Substitutions in a 69-residue minibinder against a Roadblock/LAMTOR2 domain-containing protein

The target is a Roadblock/LAMTOR2 domain-containing protein from Deinococcales; the sequence used may be one domain of it.

Target sequence: MDVRDILKDVAQIKGITAAAVVSLEGFVIESTSNGDAAVDLDFLGGVASSSATSAQSLIDAFGKGKMNHMMIEFDEGPVLMSTLGDFMLLTTLESAQDLGRVRFQLKKFLPQLSSALQA

Starting design (the binder): SLSLKNFRRIIIMVEAEDGDLYPIEIVNKDGEVVAYSGVPAEGLIEDDEEAMKILRELAKKLMKNLEEQ

Backbone model:
């Protein structure tokens, strides 16, 4: 199953409006959307990647573990970033209230994405 | 809007070395950064001046990135 197929399944999770795999530099490798894409994913990828890197540097400085997910709630809506080794999964959410459920449902997809990205 | 201008909240989900999960919540309250930790929640991060300084710098970097892009 390739990255694009897995992203289409991720985008079908209730509460997700768009999904993208981004590099550490913020470049979009693959993306899909489930409807209105109000935010440019290429632009969002860069901002999200830089922010996640800064958050991980903070956590590293405190020696307090590893960031698995980071959500930023912008005025335009929430964005969830999930770590995938040398990549990140970026998902736009309908509501911050979906965070817990979406994070739980992503558990099965993250290993599949990691495997597909290593091939 | 295609342009992101501001953020309201950041939630960082951290997995500790013992496997426990805890959130760090950063709230942008009219330009003032307030931080909380979910475990232990009370006063841990917001009472730590060095931690708050680092969290404010993270928020400033995010705001700067949004303005420049």

Every structure and every outcome below was computed by a structure prediction model, not measured, so real binding may differ.

1. The first design carried Ile45Leu/Leu58Met. In the starting design, the binder's Ile45, in a loop, had no lasting contact with the target, while its Leu58, on the helix, packed against the target's Ser54 and Ala55. In comparison to the starting design, the binder carrying Ile45Leu/Leu58Met showed a predicted gain in affinity for the target, and it became the best design so far. Leu45 now rested on the target's Phe62, and Met58 kept both old neighbors and added Ser51. The helix's Ile54 let go of Phe62. Methionine's longer side chain may explain the extra reach at 58, but the two substitutions were not separated.

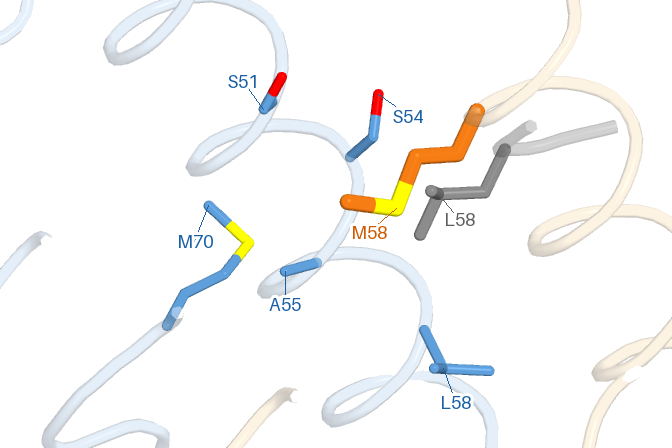
Close-up of Leu58Met, with the old side chain in gray, the new one in orange and the target's Ser51, Ser54, Ala55, Leu58 and Met70 in blue. The close-ups each come from a single predicted structure, whose polar contacts are dashed; the description keeps to bonds found in a majority of the models.

2. Next came Ala16His/Leu55Val. Ala16, at the end of the binder's first strand, only grazed the target's Gly65; Leu55, on the helix, packed against the target's Leu58. Entry note: the Ala16His/Leu55Val variant was predicted to bind the target far less tightly than the best design so far, which stayed as it was. The model found no dependable placement for this binder, so there are no new contacts to read. Valine is smaller than leucine and may have filled the space by Leu58 less well, though histidine could equally be at fault.

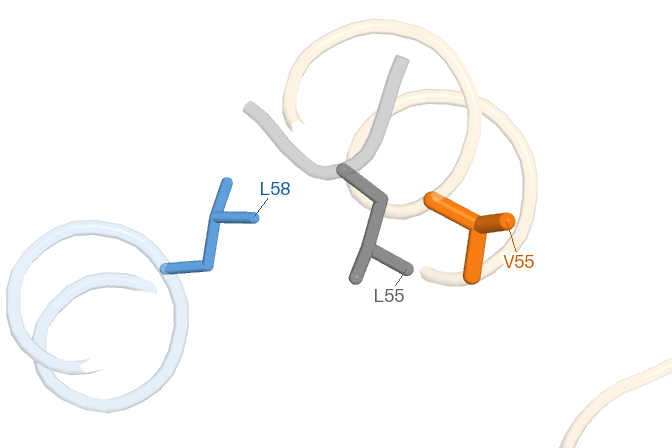
Close-up of Leu55Val, with the target's Leu58.

3. This design combined Ser3Met/Ile54Leu/Gln69Asp. Ser3, in the leading loop, brushed the target's Glu76; Ile54, on the helix, packed against Leu58; Gln69, at the tail, lay against Phe43. For the Ser3Met/Ile54Leu/Gln69Asp variant, the predicted strength of binding shrank, and the design was not carried forward. All three new residues touched the same target residues as the old ones had. The contacts therefore don't explain the loss, and it can't be pinned on any one substitution.

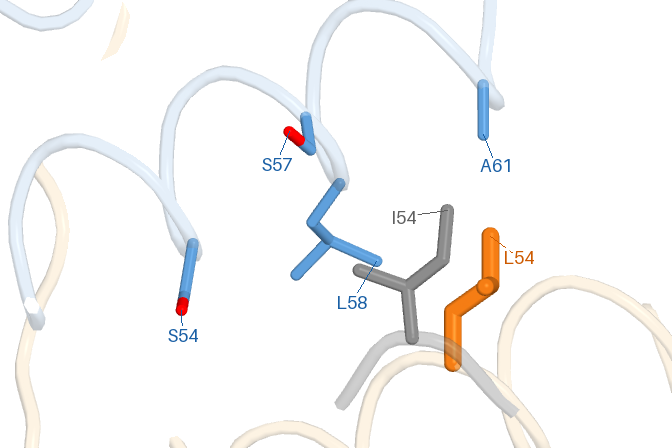
Close-up of Ile54Leu, with the target's Ser54, Ser57, Leu58 and Ala61.

4. Here the substitutions were Ile11Leu/Glu15Tyr/Met58Gln. On the first strand, Ile11 packed against the target's Met71 and shared a backbone-to-backbone hydrogen bond with it. Further along, Glu15 had a backbone pairing with Lys66 and a hydrogen bond to Asn68. Met58 covered Ser51, Ser54 and Ala55 from the helix. On the matter of Ile11Leu/Glu15Tyr/Met58Gln, predicted binding suffered badly, and the best design so far was kept. No trustworthy pose came out. Tyrosine lacks glutamate's negative charge, which may matter beside Lys66, but any of the three could have done the damage.

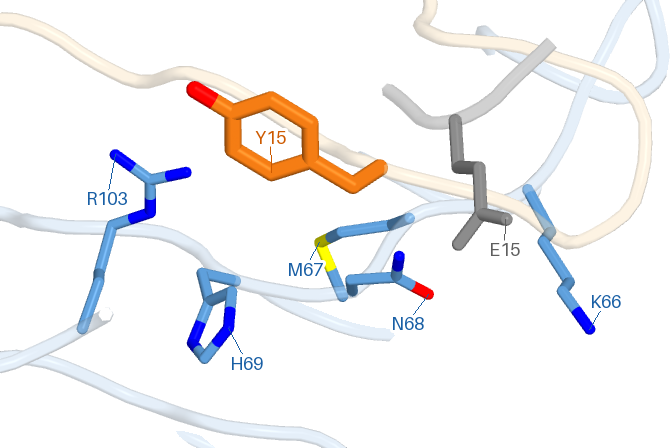
Close-up of Glu15Tyr, the variant laid onto the earlier design's pose, with the target's Lys66, Met67, Asn68, His69 and Arg103.

5. Glu15Tyr returned in new company, as Glu15Tyr/Leu45Glu/Leu66Ala. Glu15 still met Lys66 and Asn68, Leu45 sat on the target's Phe62, and Leu66, near the end of the helix, packed against Phe43 and Phe74. Honestly, the Glu15Tyr/Leu45Glu/Leu66Ala mutant looked like a large step backward in the predictions, and it was dropped. Again the model could not place the binder with any confidence. One plausible contributor is Leu45Glu, which would set a charge against a greasy aromatic ring, but the trial doesn't isolate it.

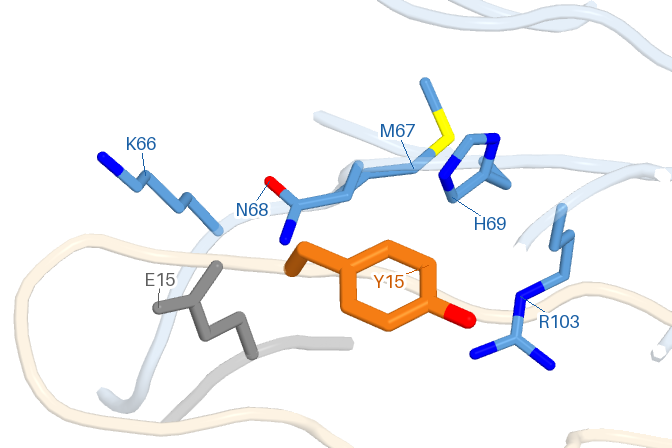
Close-up of Glu15Tyr, the variant laid onto the earlier design's pose, with the target's Lys66, Met67, Asn68, His69 and Arg103.

6. A single substitution followed, Asn65Lys. Asn65 sat on the helix, making only faint contact with the target's Phe43 and Ser50. In comparison to the best design so far, the binder carrying Asn65Lys showed a predicted gain in affinity for the target, and it took over as the new best. Lys65 packed against Phe43, Gly46 and Val47. The likely reason is length: lysine's long hydrocarbon stretch can cover nonpolar surface that the short asparagine could not.

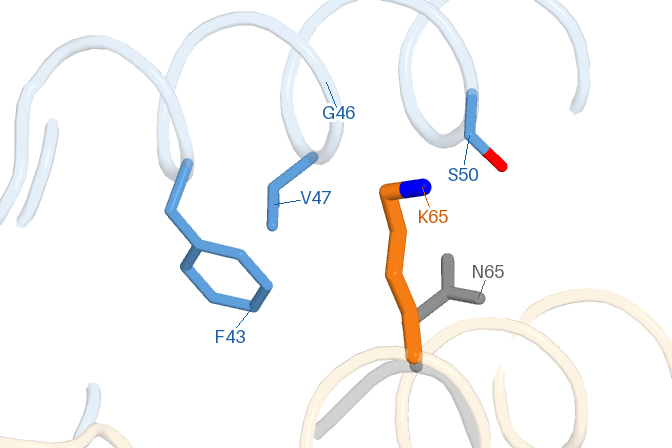
Close-up of Asn65Lys, with the target's Phe43, Gly46, Val47 and Ser50.

7. The next design carried Val14Tyr/Met58Thr. Val14, on the first strand, packed against the target's Ile59 and Gly65, and Met58 against Ser51, Ser54 and Ala55. Entry note: the Val14Tyr/Met58Thr variant was predicted to bind the target far less tightly than the best design so far, and it was set aside. Tyr14 kept Ile59 but exchanged Gly65 for Lys64. Thr58 lost all three of its old neighbors and touched only the target's Leu58, perhaps because threonine is so much shorter. The binder's first residues also shifted, with Leu2 moving off Ala38 and onto Phe43, Leu44 and Phe74.

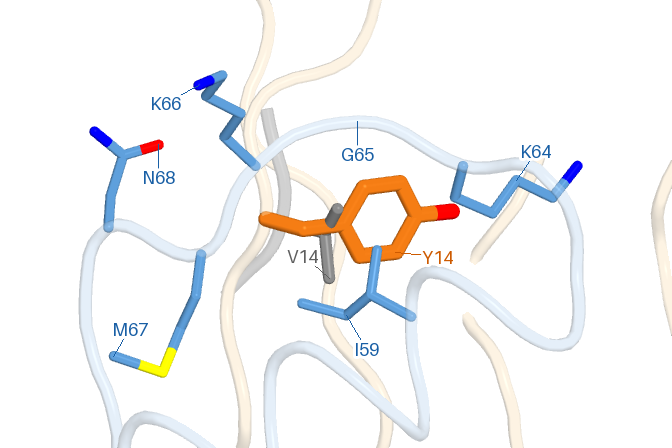
Close-up of Val14Tyr, with the target's Ile59, Lys64, Gly65, Lys66, Met67 and Asn68.

8. Gly43Asp was tried alone. Gly43 lay in a loop of the binder and just skimmed the target's Phe62. For the Gly43Asp variant, the predicted strength of binding shrank greatly, so the best design so far stood. The model gave no reliable pose. A reasonable inference is that a charged side chain is unwelcome so close to a hydrophobic ring, where glycine has no side chain to get in the way.

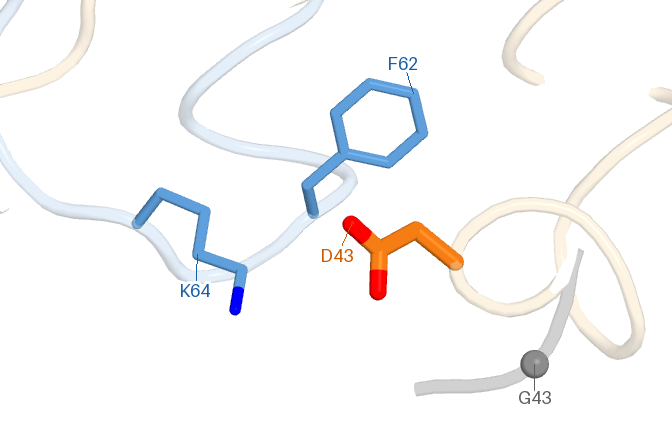
Close-up of Gly43Asp, with the target's Phe62 and Lys64.

9. Leu21Tyr was also a lone substitution. Leu21, on the binder's second strand, came only lightly near the target's Asn68. On the matter of Leu21Tyr, predicted binding suffered, and the substitution was not kept. Tyr21 did gain a contact of its own, packing against Arg103, and the binder's Ile12 picked up Ile59. Elsewhere, though, Ser1 came away from Val39, Leu2 from Ala38 and Asp48 from Phe62. Those losses may have outweighed the gains.

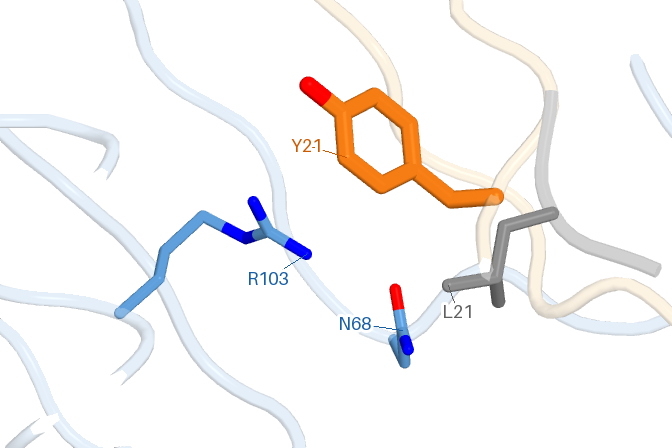
Close-up of Leu21Tyr, with the target's Asn68 and Arg103.

10. Ile10Leu changed one residue in the middle of the interface. Ile10, on the first strand, packed against the target's Met70 and Ile72. Honestly, the Ile10Leu mutant looked like a large step backward in the predictions, and the best design so far was unchanged. Leu10 touched the same two residues, so its own contacts don't explain the result. The difference showed at the binder's start: Ser1 lost Val39, and Leu2 gave up its packing and backbone hydrogen bond with Ala38, leaning on Leu44 and Phe74 instead. Leucine is the same size as isoleucine but differently shaped, which may be enough to disturb a tight fit.

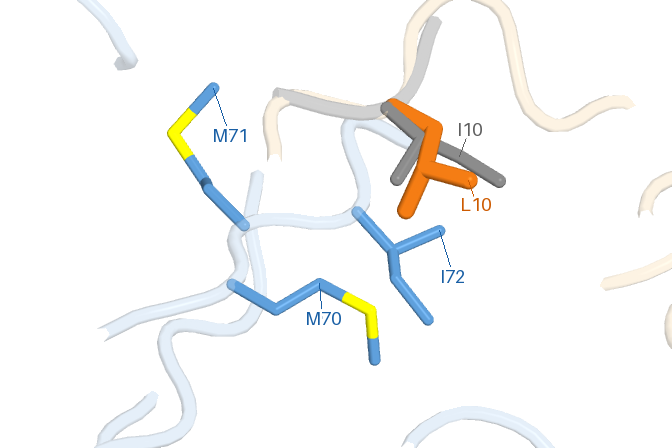
Close-up of Ile10Leu, with the target's Met70, Met71 and Ile72.

11. This design joined Met13Tyr/Asp48Asn/Met58Phe. Met13, on the first strand, packed against the target's His69 and had backbone hydrogen bonds with Asn68 and His69. Asp48, in the loop before the helix, rested on Phe62, and Met58 on Ser51, Ser54 and Ala55. In comparison to the best design so far, the binder carrying Met13Tyr/Asp48Asn/Met58Phe showed a predicted gain in affinity for the target, and it became the new best. Tyr13 kept the backbone bonds and now reached Leu99 and Arg103 as well. Phe58 added Met70 to its old neighbors, while Asn48 stayed on Phe62. The two larger aromatic side chains probably bury more surface, though the trial can't say which substitution mattered most.

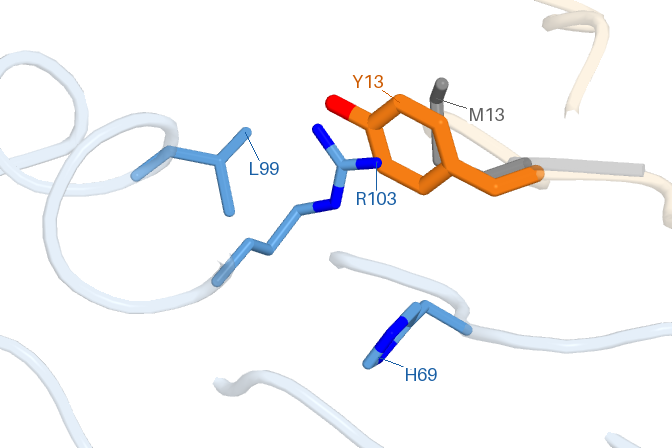
Close-up of Met13Tyr, with the target's His69, Leu99 and Arg103.

12. Glu15Asn/Glu17Asp/Lys61Gly came next. Glu15 had its backbone pairing with the target's Lys66 and its hydrogen bond to Asn68. Glu17, in the following loop, barely met Lys64, and Lys61, on the helix, barely met Ser54. Entry note: the Glu15Asn/Glu17Asp/Lys61Gly variant was predicted to bind the target far less tightly than the best design so far, and it was discarded. No pose could be relied on. Asparagine is shorter than glutamate and uncharged, which may have weakened the link to this part of the target, but the other two substitutions remain suspects.

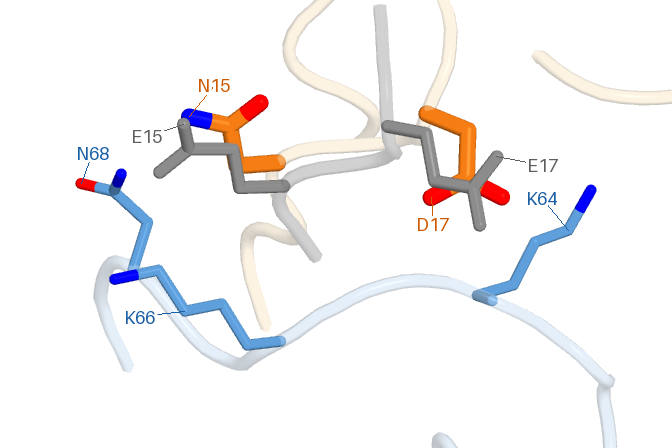
Close-up of Glu15Asn and Glu17Asp, with the target's Lys64, Lys66 and Asn68.

13. The substitutions here were Ile24Asp/Ala51Ile/Phe58Ile. Ile24, on the second strand, packed against the target's Leu58; Ala51, early in the helix, against Phe62; and Phe58 against Ser51, Ser54, Ala55 and Met70. For the Ile24Asp/Ala51Ile/Phe58Ile variant, the predicted strength of binding shrank greatly, and the best design so far held its place. The binder's position could not be predicted with confidence. Aspartate's charge against the oily Leu58 is a likely problem, but not an isolated one.

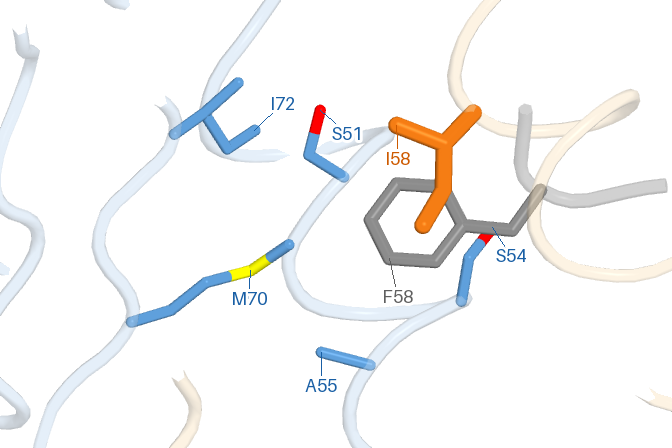
Close-up of Phe58Ile, with the target's Ser51, Ser54, Ala55, Met70 and Ile72.

14. Glu15Arg/Ser37Arg/Glu50Ala altered three separate regions. Glu15 met Lys66 and Asn68 as before, Ser37, on the third strand, packed against the target's Phe62, and Glu50, on the helix, against Ala61. On the matter of Glu15Arg/Ser37Arg/Glu50Ala, predicted binding suffered badly, and nothing was carried forward. Arg15 kept the backbone bond with Lys66 but lost the hydrogen bond to Asn68. Arg37 and Ala50 held no steady contact, and Ile24, Val39 and Ala41 also came loose from the target. Placing a positive arginine near the positive Lys66 probably didn't help.

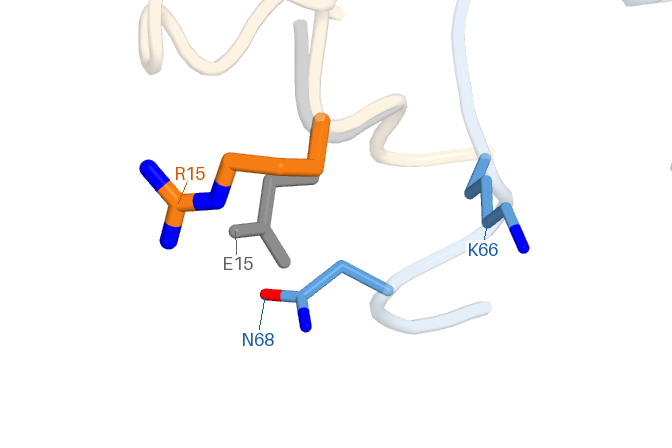
Close-up of Glu15Arg, with the target's Lys66 and Asn68.

15. Three positions changed earlier were revisited in Leu45Ile/Phe58Leu/Lys65Tyr. Leu45 packed against the target's Phe62, Phe58 against Ser51, Ser54, Ala55 and Met70, and Lys65 against Phe43, Gly46 and Val47. Honestly, the Leu45Ile/Phe58Leu/Lys65Tyr mutant looked like a large step backward in the predictions, and it was rejected. Ile45 kept Phe62 and added the target's Leu58. The binder's new Leu58, however, touched only Ser54, and Tyr65 traded Gly46 and Val47 for Ser50. Leucine's smaller size may account for the thinner contact at 58, though the overall loss belongs to the trio.

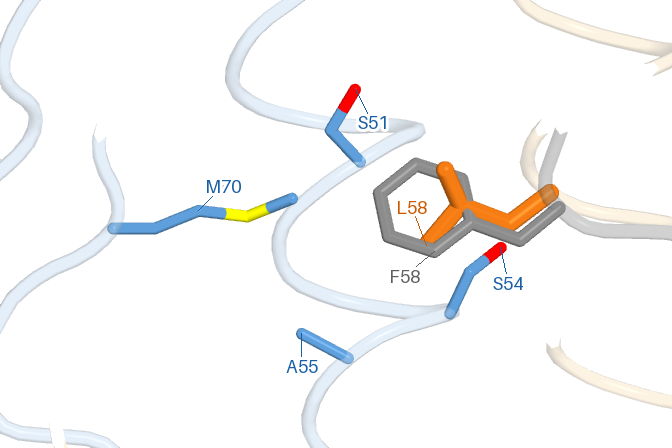
Close-up of Phe58Leu, with the target's Ser51, Ser54, Ala55 and Met70.

16. Glu15Gln tested position 15 by itself. Glu15 had the backbone pairing with the target's Lys66 and the hydrogen bond to Asn68. In comparison to the best design so far, the binder carrying Glu15Gln showed a predicted loss of affinity for the target, so glutamate stayed. Gln15 kept the backbone pairing but not the bond to Asn68. Around Phe62, Val39, Ala41 and Asn48 let go while Glu42 moved in. Glutamine is almost the same size as glutamate, so the missing negative charge is the likeliest cause.

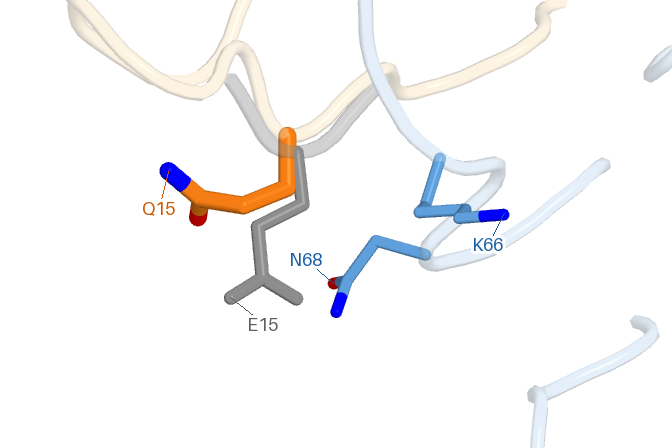
Close-up of Glu15Gln, with the target's Lys66 and Asn68.

17. This design carried Arg8Gln/Glu17Gln/Gln69Leu. Arg8, on the first strand, formed a salt bridge with the target's Asp75, plus packing and a backbone hydrogen bond with Glu73. Glu17 hardly touched Lys64, and Gln69 lay on Phe43. Entry note: the Arg8Gln/Glu17Gln/Gln69Leu variant was predicted to bind the target far less tightly than the best design so far, which remained in place. Gln8 kept its contacts with Glu73 but had only a hydrogen bond to Asp75. Leu69 actually gained Gly46 and Val47, while the binder's Leu4 and Lys5 lost Glu76. Losing a positive charge opposite an acidic patch is the probable reason, with the usual doubt about a triple change.

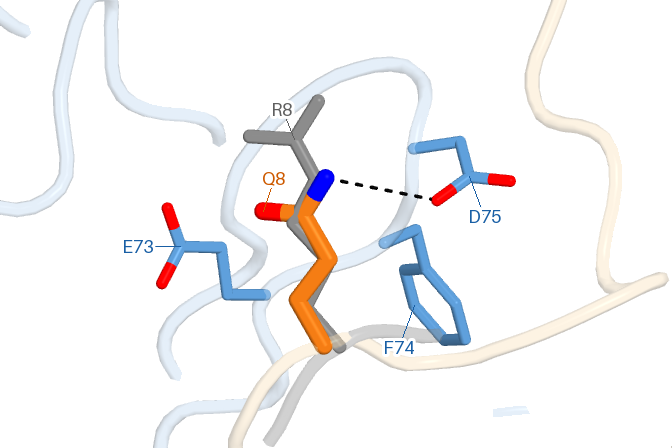
Close-up of Arg8Gln, with the target's Glu73, Phe74 and Asp75.

18. Leu4Ala/Leu45Ile paired two loop positions. Leu4 packed against the target's Phe43, Leu44, Phe74 and Glu76, and Leu45 against Phe62. For the Leu4Ala/Leu45Ile variant, the predicted strength of binding shrank greatly, and the best design so far was retained. Ala4 had no lasting contact with the target, whereas Ile45 still sat on Phe62. Nearby, Leu2 lost its backbone bond with Ala38, and Lys5 lost its own with Glu76. Alanine is probably too small to fill leucine's place, although Leu45Ile may have contributed.

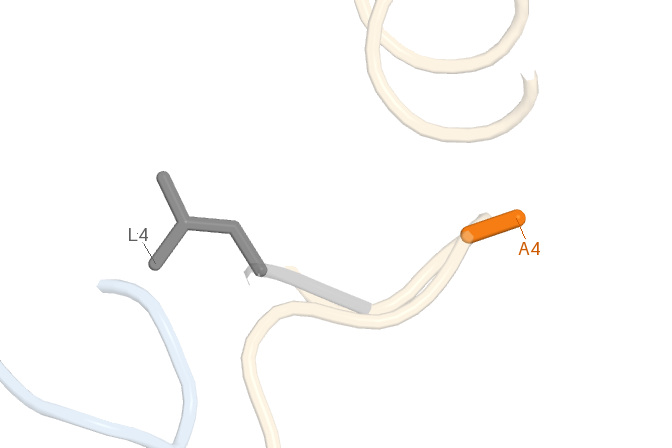
Close-up of Leu4Ala, the old binder laid onto the new pose, with no target residue close enough to be drawn.

The overall best was the design from paragraph 11. It differs from the starting design by Met13Tyr/Ile45Leu/Asp48Asn/Leu58Phe/Asn65Lys and is predicted to bind far more tightly.

Best design (the binder): SLSLKNFRRIIIYVEAEDGDLYPIEIVNKDGEVVAYSGVPAEGLLEDNEEAMKILREFAKKLMKKLEEQ

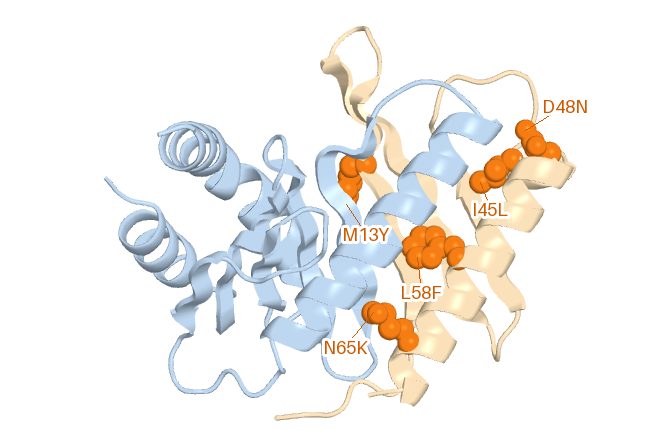
The whole final complex, with the target in pale blue, the binder in pale orange and the side chains that differ from the start as orange spheres.

What this target wants from a binder, as far as the predictions go, is a well-paired strand with a greasy helix beside it. On the first strand, they favor a positive residue at 8, facing the target's Glu73 and Asp75, and isoleucine at 10, where even leucine cost a lot. Tyrosine at 13 looks useful for reaching Leu99 and Arg103, though it arrived in company. Glutamate at 15 has the firmest support: glutamine alone was worse, and tyrosine, asparagine and arginine all sat in failing combinations.

On the helix, the predictions favor a large nonpolar side chain at 58, with phenylalanine in the best design. Glutamine, threonine, isoleucine and leucine there all came with losses, but never alone. Lysine at 65 gained on its own by covering Phe43, Gly46 and Val47. Leucine at 4 and at 66 appears to serve the same greasy area around Phe43 and Phe74, though neither was tested alone.

Around the target's Phe62, the predictions favor small or nonpolar residues: glycine at 43, which did not tolerate aspartate, and leucine at 45. What to avoid is new charge against Phe62 or the target's Leu58, loss of the charges at 8 and 15, and shortened side chains where the helix and leading loop meet nonpolar surface. New contacts alone are a poor guide, since Leu21Tyr gained one and was still predicted to be worse.